# Replacing residues in an antibody Fv against a bacterial ATP-binding protein

The target was a bacterial ATP-binding protein, possibly a single domain of it: MSRPVRHTLRMATPPGDVNTVHDMLEQVWNDVPEIGPEDRLKFEIAVIELASNVMRHADTGTGVVCALVVQTYPDRITATLSDSGEPGDVTLAGRTLPEDALAESGRGIPLIQALVDELRYDSDDGFNHWHITRTLGG

The starting binder was an antibody Fv: VH: QITLKESGPTLVKPTQTLTLTCTFSGFSGKYGSRYISWIRQPPGKALEWLALIYSKGYVFNNPSLKSRLTVTKDTSKNQVVLTMTNMDPVDTATYYCARGESLSLFDYWGQGTLVTVSS VL: DIQMTQSPSSLSTSVGDRVTITCRASQGISSAVAWYQQKPGKAPKLLIYEASSLQSGVASRFSGSGSGTDFTFTISSLQPEDVATYFCQQTYPLPLTFGQGTKLEIK

Structure prediction before any mutation:
Amino acid sequence: MSRPVRHTLRMATPPGDVNTVHDMLEQVWNDVPEIGPEDRLKFEIAVIELASNVMRHADTGTGVVCALVVQTYPDRITATLSDSGEPGDVTLAGRTLPEDALAESGRGIPLIQALVDELRYDSDDGFNHWHITRTLGG
Amino acid sequence: QITLKESGPTLVKPTQTLTLTCTFSGFSGKYGSRYISWIRQPPGKALEWLALIYSKGYVFNNPSLKSRLTVTKDTSKNQVVLTMTNMDPVDTATYYCARGESLSLFDYWGQGTLVTVSS
Amino acid sequence: DIQMTQSPSSLSTSVGDRVTITCRASQGISSAVAWYQQKPGKAPKLLIYEASSLQSGVASRFSGSGSGTDFTFTISSLQPEDVATYFCQQTYPLPLTFGQGTKLEIK
């Protein structure tokens, strides 16, 4: 039995904002109390920074639809943030983003990589998808 | 509506410990300010970032000062406290607390407090 | 640590003139630059973020450009109230660092 504990948030921005994401993460911590405080804080900061960046970068003046899926496994926690904004650089799609690629992309998300073990970007079906993985210590 | 204000001593002797408090208000929502940073400016010189604290207490420090800095948050009082040990005349500066929606942008600043380090 | 080097250190020009200030990072930082205005005795005010994005409530005569290591801040038509010191800031990686500033005066 290795199925993750799964939490899902769907929102439009506006009126949704990063506080909505923060509320969802509080529910995650309440439901998965075994995750240690340092892992919670680092993962939470990474997800909030990603969400803030997506909302700032992807806004085209007509609003952005976002979906956030958090999955908790025994050994890791993952987040997938999907948004309806303008696609990022398609040459980055479908791969793990090294530090040099993030510097070239102009998206300003290298802070997130300092907090997590993997960051990936995909663009598909008119949506951007950002994938975060943090290994749980313990 | 958002305000930040630094408070603490304005004169400190060499080797003493400086303690500054940032009191903030006007942030909506139950999470308060997301990030509070301490930044200083020596007279006539560039700004220097000291540290930031995430609303739940995680701290990022400037590595060059890490051994001298402690930053804490009192969640019940809307206060962030900077402690800096072994003060020296080169630490004379205006000390600011600042807020940003992200880790690295400072869209709200306190008025600053000048701290002079001398005998 | 990334060093941010500003040029010029001071500038004196006339109302209505175009002002250009440059900032160079010691290594590539993509668009991770912000620009601040600081008037004497006051805290800095954020004007530009992500190299070229205008902060809400900031006059459109202020602009920024650049990527990689070389960044430019421009005031298209200098106004009397623009007398200040201007700073660039690299916004990633940590530690955050600032340029030395450019003091702008009116002739």

The site was mostly helical. It combined a polar patch (N19, H22, D23), acidic residues (E26, E44, E49) and exposed hydrophobic side chains (L41, I45, P110, L111, L115). In the starting design, CDR-H1 faced the polar patch and E49, CDR-H2 lay across L41, E44 and I45, and CDR-H3 met E49 and L111. The VL loops reached R56, A103, P110 and L111.

Binder residues are labelled VH or VL, and unlabelled residues belong to the target. Numbering is sequential along each chain. All structures and binding changes here were predicted by computation, not observed in experiments. Each trial was compared with the best design up to that point, called the reference.

## Trial 1: VH S55Y, VH L103I and VL S53T

Together, VH S55Y, VH L103I and VL S53T were computed to be favorable. In CDR-H2, VH S55 had made no lasting contact, whereas the larger tyrosine reached H22 and rested against it. VH I103 in CDR-H3 met E49 and L111 as the leucine had, and VL position 53 in CDR-L2 stayed off the target.

Elsewhere, VH R34 left I48 and VL S30 lost its hydrogen bond to the A103 backbone. The new ring contact with H22 was a plausible source of the gain, but this trial could not separate the replacements. All three entered the reference.

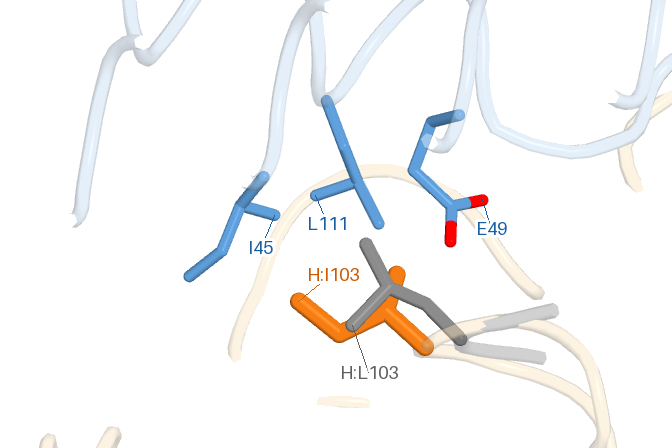
VH L103I beside I45, E49 and L111, with the old side chain in gray, the new one in orange and target residues in blue. Each close-up shows one of several predicted models, with close polar atoms joined by dashes; some don't hold up in repeat predictions, and the text doesn't count them.

## Trial 2: VH Y58F

The CDR-H2 replacement VH Y58F was computed to be roughly neutral. Either ring lay against L41, suggesting that the tyrosine hydroxyl added little on this hydrophobic surface. VH R34 regained I48 and VL E50 picked up H57, without a clear net benefit. The reference kept its tyrosine.

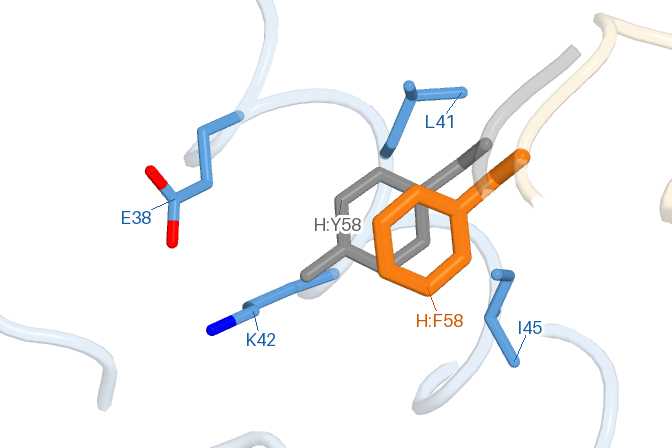
VH Y58F with E38, L41, K42 and I45 of the target.

## Trial 3: VH R34I

VH R34I, in CDR-H1, was computed to be unfavorable. In the reference, the arginine hydrogen-bonded to N19 and H22 and also leaned on the histidine. Isoleucine, shorter and with no polar group in its side chain, only grazed V18 and N19. New packing of VH Y58 on I45 and VH F60 on L111 apparently did not compensate for the lost polar contacts, and the arginine stayed.

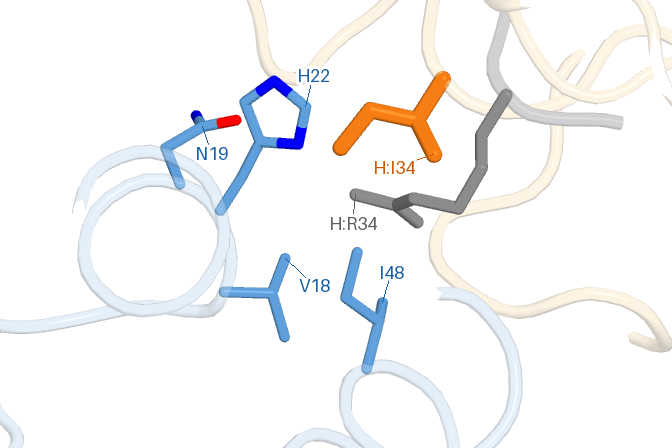
VH R34I near target residues V18, N19, H22 and I48.

## Trial 4: VH Y54W

Enlarging a CDR-H2 ring through VH Y54W was computed to be strongly unfavorable. The tyrosine had nestled against L41, E44 and I45 while hydrogen-bonding to E44. The variant could not be placed reliably on the target, so its contacts were unknown. Tryptophan is bulkier and lacks the hydroxyl, and either difference could have spoiled a close fit. The replacement was dropped.

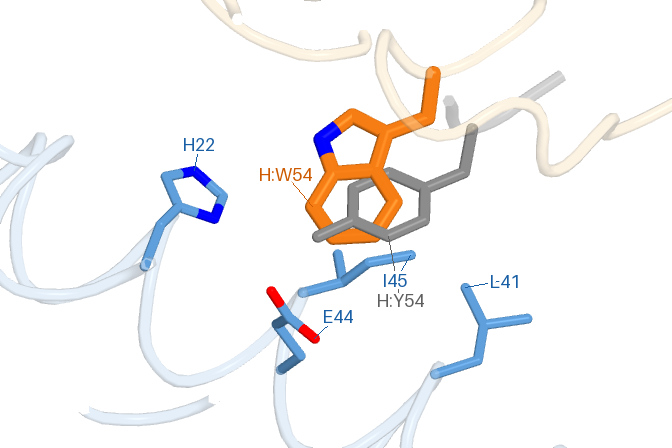
VH Y54W among target residues H22, L41, E44 and I45.

## Trial 5: VH K30F

The computed effect of VH K30F in CDR-H1 was unfavorable. This lysine had formed a salt bridge with D23 in the starting design, but in the reference it only brushed that residue. Phenylalanine settled against H22 instead, while VH R34 lost its own packing there.

The variant also gained hydrogen bonds from VH Y55 to H22 and from VL S30 to the A103 backbone, plus contact between VH Y58 and I45. Disturbing the arginine, or removing a positive charge near D23, may have outweighed those additions. The lysine was retained.

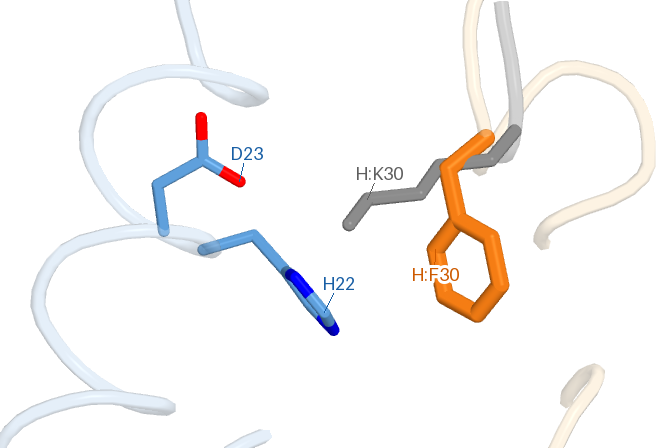
VH K30F alongside the target's H22 and D23.

## Trial 6: VH I103L

Restoring the original CDR-H3 residue with VH I103L was computed to make little difference. Both isomers sat against E49 and L111, so this spot seemed indifferent to where the side chain branched. The gain in the first trial therefore probably came from its other replacements, of which only VH S55Y touched the target. Isoleucine remained in the reference.

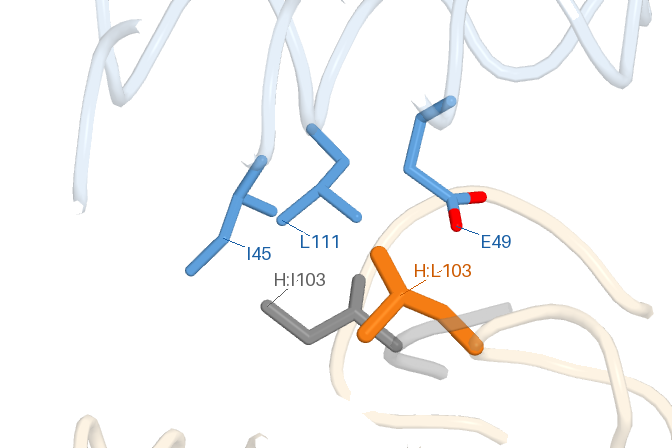
VH I103L with target residues I45, E49 and L111.

## Trial 7: VH Y31I, VH R34S and VL Y92F

The combination of VH Y31I, VH R34S and VL Y92F was computed to be strongly unfavorable. In CDR-H1, VH Y31 had covered N19 and H22 and hydrogen-bonded to D23, while VH R34 had hydrogen-bonded to N19 and H22. In CDR-L3, VL Y92 had rested on P110.

No dependable model of the new complex emerged. Stripping hydrogen-bonding groups from the loop facing the polar patch was a likely cause, consistent with VH R34I, but no single replacement could be blamed. None was kept.

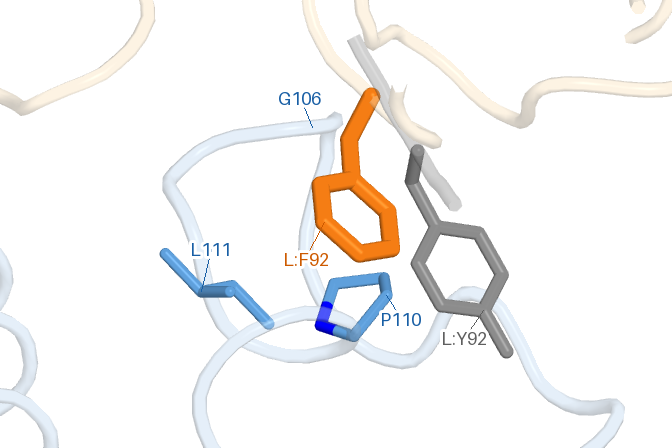
VL Y92F next to the target's G106, P110 and L111.

## Trial 8: VH Y35M, VH L105T and VL S31N

Introduced as a set, VH Y35M, VH L105T and VL S31N were computed to be highly unfavorable. VH Y35 in CDR-H1 had both pressed against E49 and hydrogen-bonded to it. VH L105 in CDR-H3 had no persistent target contact, and VL S31 in CDR-L1 only skimmed A103 and E104.

The variant's position on the target was uncertain. The tyrosine was the most obvious loss, although a polar threonine in place of leucine could also have unsettled CDR-H3. The reference was unchanged.

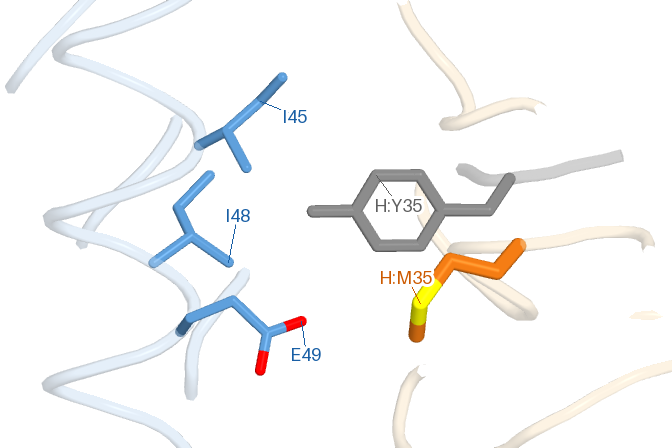
VH Y35M with I45, I48 and E49 of the target.

## Trial 9: VH Y54R

VH Y54R was computed to be unfavorable by a wide margin. Arginine might seem a natural partner for E44, but the tyrosine had paired its hydrogen bond to E44 with a ring lying against L41 and I45. The variant gave no trustworthy bound arrangement to inspect. Taken with VH Y54W, the result suggested that this position needed tyrosine's particular combination of shape and polarity, and the tyrosine stayed.

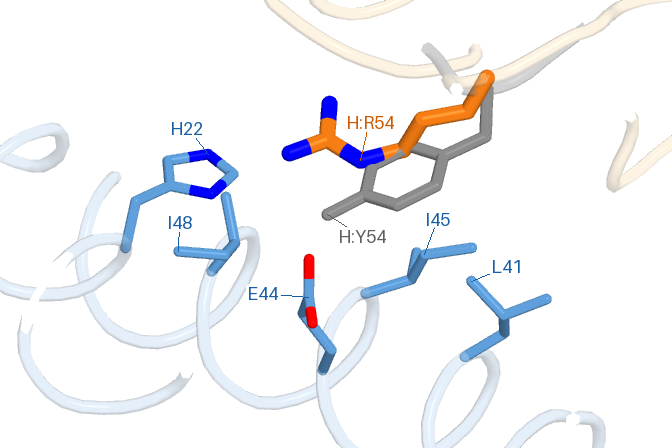
VH Y54R laid onto the earlier design's pose, with target residues H22, L41, E44, I45 and I48.

## Trial 10: VH K56I

For VH K56I in CDR-H2, the computed change was strongly unfavorable. The lysine had formed salt bridges with E26 and E44, its long side chain running along L41 and E44. Where the variant would sit remained unresolved. Isoleucine offers hydrophobic surface but neither the reach nor the charge, so it probably left these acidic residues without a positive partner. It was not adopted.

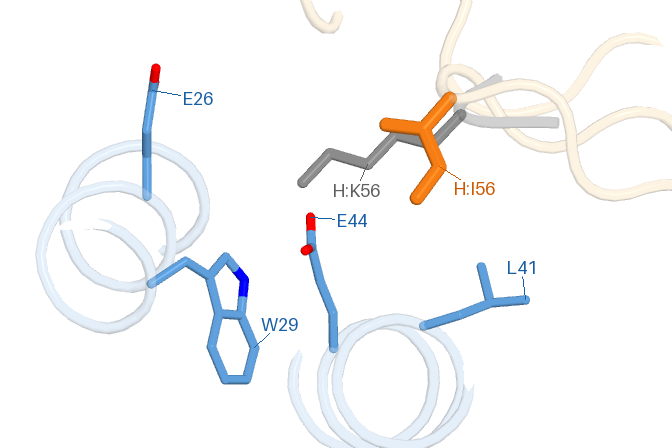
VH K56I amid target residues E26, W29, L41 and E44.

## Trial 11: VH G100N

Adding a side chain in CDR-H3 with VH G100N was computed to be favorable. Neither glycine nor asparagine held a contact with the target, and the differences appeared elsewhere. VH Y54 gained a hydrogen bond to H22, VH Y58 traded L41 for I45, and VL Y92 reached A103.

Glycine is unusually flexible, so asparagine may have steadied the loop and shifted its neighbours, though the contacts did not establish this. VH G100N was carried into the new reference.

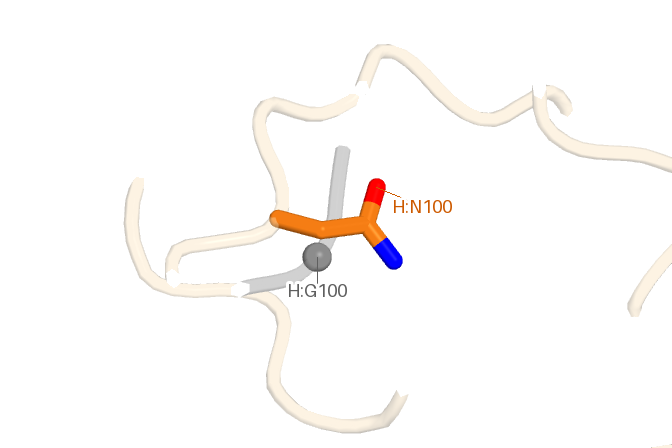
VH G100N, with no target residue close enough to be drawn.

## Trial 12: VH Y58L, VH F60W and VL I29L

VH Y58L, VH F60W and VL I29L were jointly computed to be unfavorable. In CDR-H2, VH Y58 had lain on K42 and I45, whereas leucine met L41 and I45. VH F60 had spanned I45 and L115, but tryptophan kept only I45. In CDR-L1, VL position 29 lost its faint contact with A103.

VH R34 also gave up its hydrogen bond to H22. Poorer coverage of the hydrophobic surface may have contributed, but the individual effects were not separable. All three were discarded.

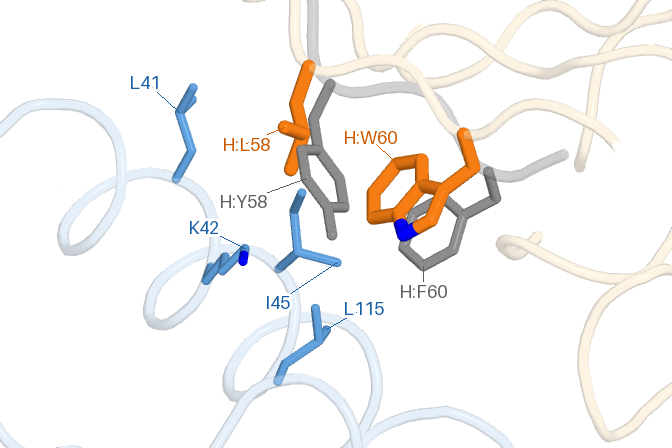
VH Y58L and VH F60W with target residues L41, K42, I45 and L115.

## Trial 13: VH Y35M

On its own, VH Y35M was computed to be strongly unfavorable. It removed the tyrosine that lay against E49 and hydrogen-bonded to it, and the resulting complex could not be modelled with confidence. Methionine's side chain cannot donate a hydrogen bond to a carboxylate, which may explain the cost. This replacement could thus have been enough to account for trial 8, although its companions there were never tested alone. The reference kept VH Y35.

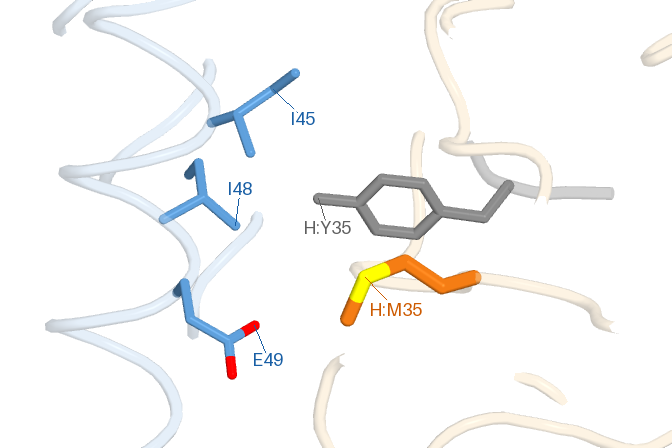
VH Y35M beside the target's I45, I48 and E49.

## Trial 14: VH G32A

VH G32A in CDR-H1 was computed to be about neutral. Neither residue engaged the target steadily. VH R34 lost its hydrogen bonds to N19 and H22, and VH Y54 went from hydrogen-bonding with H22 to simply lying against it. The contacts did not explain why this cost so little, but it hinted that the arginine's value went beyond those bonds. Glycine was retained.

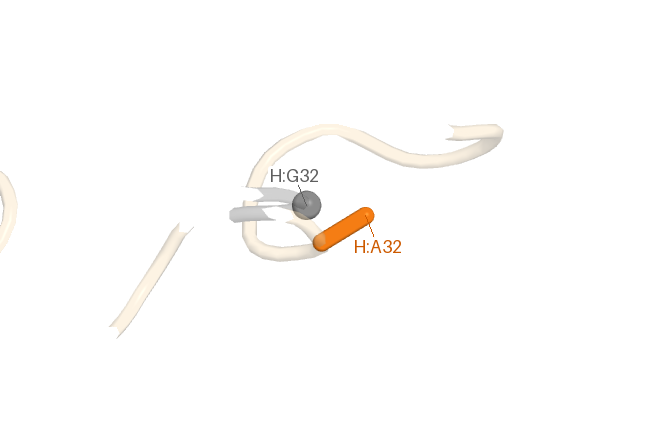
VH G32A, which had no target residue near enough to show.

## Trial 15: VH Y55D

Placing an acid in CDR-H2 through VH Y55D was computed to be highly unfavorable. In the reference, the tyrosine rested on H22 and hydrogen-bonded to it. Aspartate made no lasting contact, and VH F60 also slipped off L115.

The original serine had lacked contacts too, so the missing ring may not have been the whole explanation. A negative charge near E26 and E44 plausibly added repulsion. The tyrosine stayed.

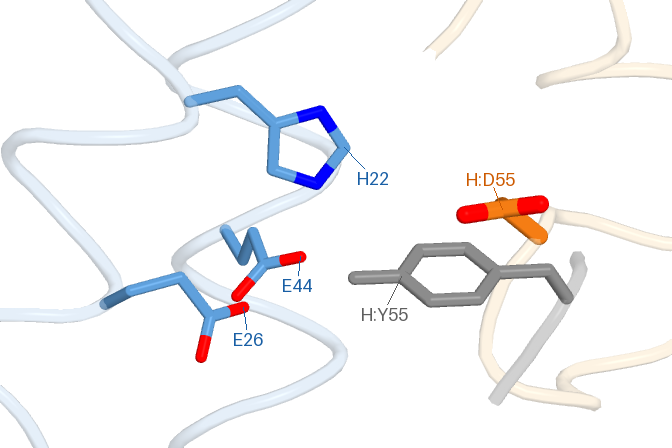
VH Y55D with H22, E26 and E44 of the target.

## Trial 16: VL P93A

The CDR-L3 replacement VL P93A was computed to be favorable. Neither proline nor alanine maintained contact with the target, and elsewhere VL E50 lost its salt bridge with R56, so the contacts did not account for the gain. Releasing proline's backbone constraint may have let the neighbouring VL Y92 and VL L94 sit more comfortably by P110 and L111. The alanine joined the reference.

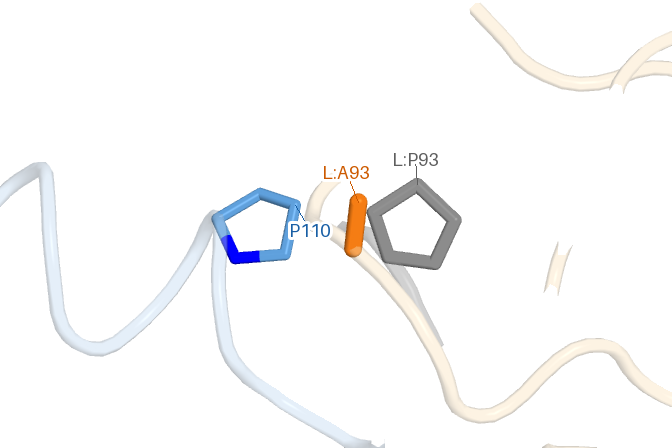
VL P93A near the target's P110.

## The final design

The best design carried VH S55Y, VH G100N, VH L103I, VL S53T and VL P93A. It was computed to be far more favorable than the start, and its interface was predicted with confidence.

Its sequence was: VH: QITLKESGPTLVKPTQTLTLTCTFSGFSGKYGSRYISWIRQPPGKALEWLALIYYKGYVFNNPSLKSRLTVTKDTSKNQVVLTMTNMDPVDTATYYCARNESISLFDYWGQGTLVTVSS VL: DIQMTQSPSSLSTSVGDRVTITCRASQGISSAVAWYQQKPGKAPKLLIYEASTLQSGVASRFSGSGSGTDFTFTISSLQPEDVATYFCQQTYALPLTFGQGTKLEIK

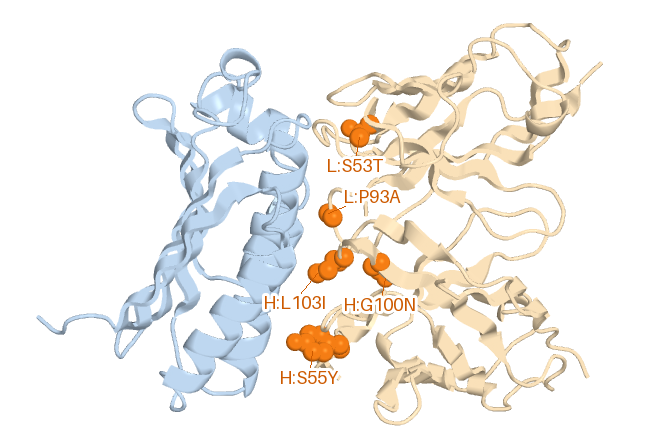
The whole final complex, with the target in pale blue, the binder in pale orange and the side chains that differ from the start as orange spheres.

## What the predictions favored against this target

The predictions favored tyrosines that could pack and hydrogen-bond at once: VH Y35 at E49, and VH Y54 at E44 beside L41 and I45. They also favored a long, positive side chain at VH position 56, bridging E26 and E44. At the polar patch, they preferred VH Y55 on H22 and VH R34 at N19 and H22. VH Y31 reached D23 there, though it was never replaced alone.

The hydrophobic surface allowed some latitude. Tyrosine or phenylalanine served at VH position 58, and leucine or isoleucine at VH position 103. VH F60, VL Y92 and VL L94 covered I45, L115, P110 and L111 between them, and VH E101 paired with R56, but their separate contributions were untested. Away from direct contact, the predictions favored VH N100 and VL A93, perhaps through loop shape.

The changes to avoid, by these predictions, were exchanging the tyrosines that served E44 and E49, putting an acid at VH position 55, and trading the positive side chains at VH positions 30, 34 and 56 for hydrophobic ones.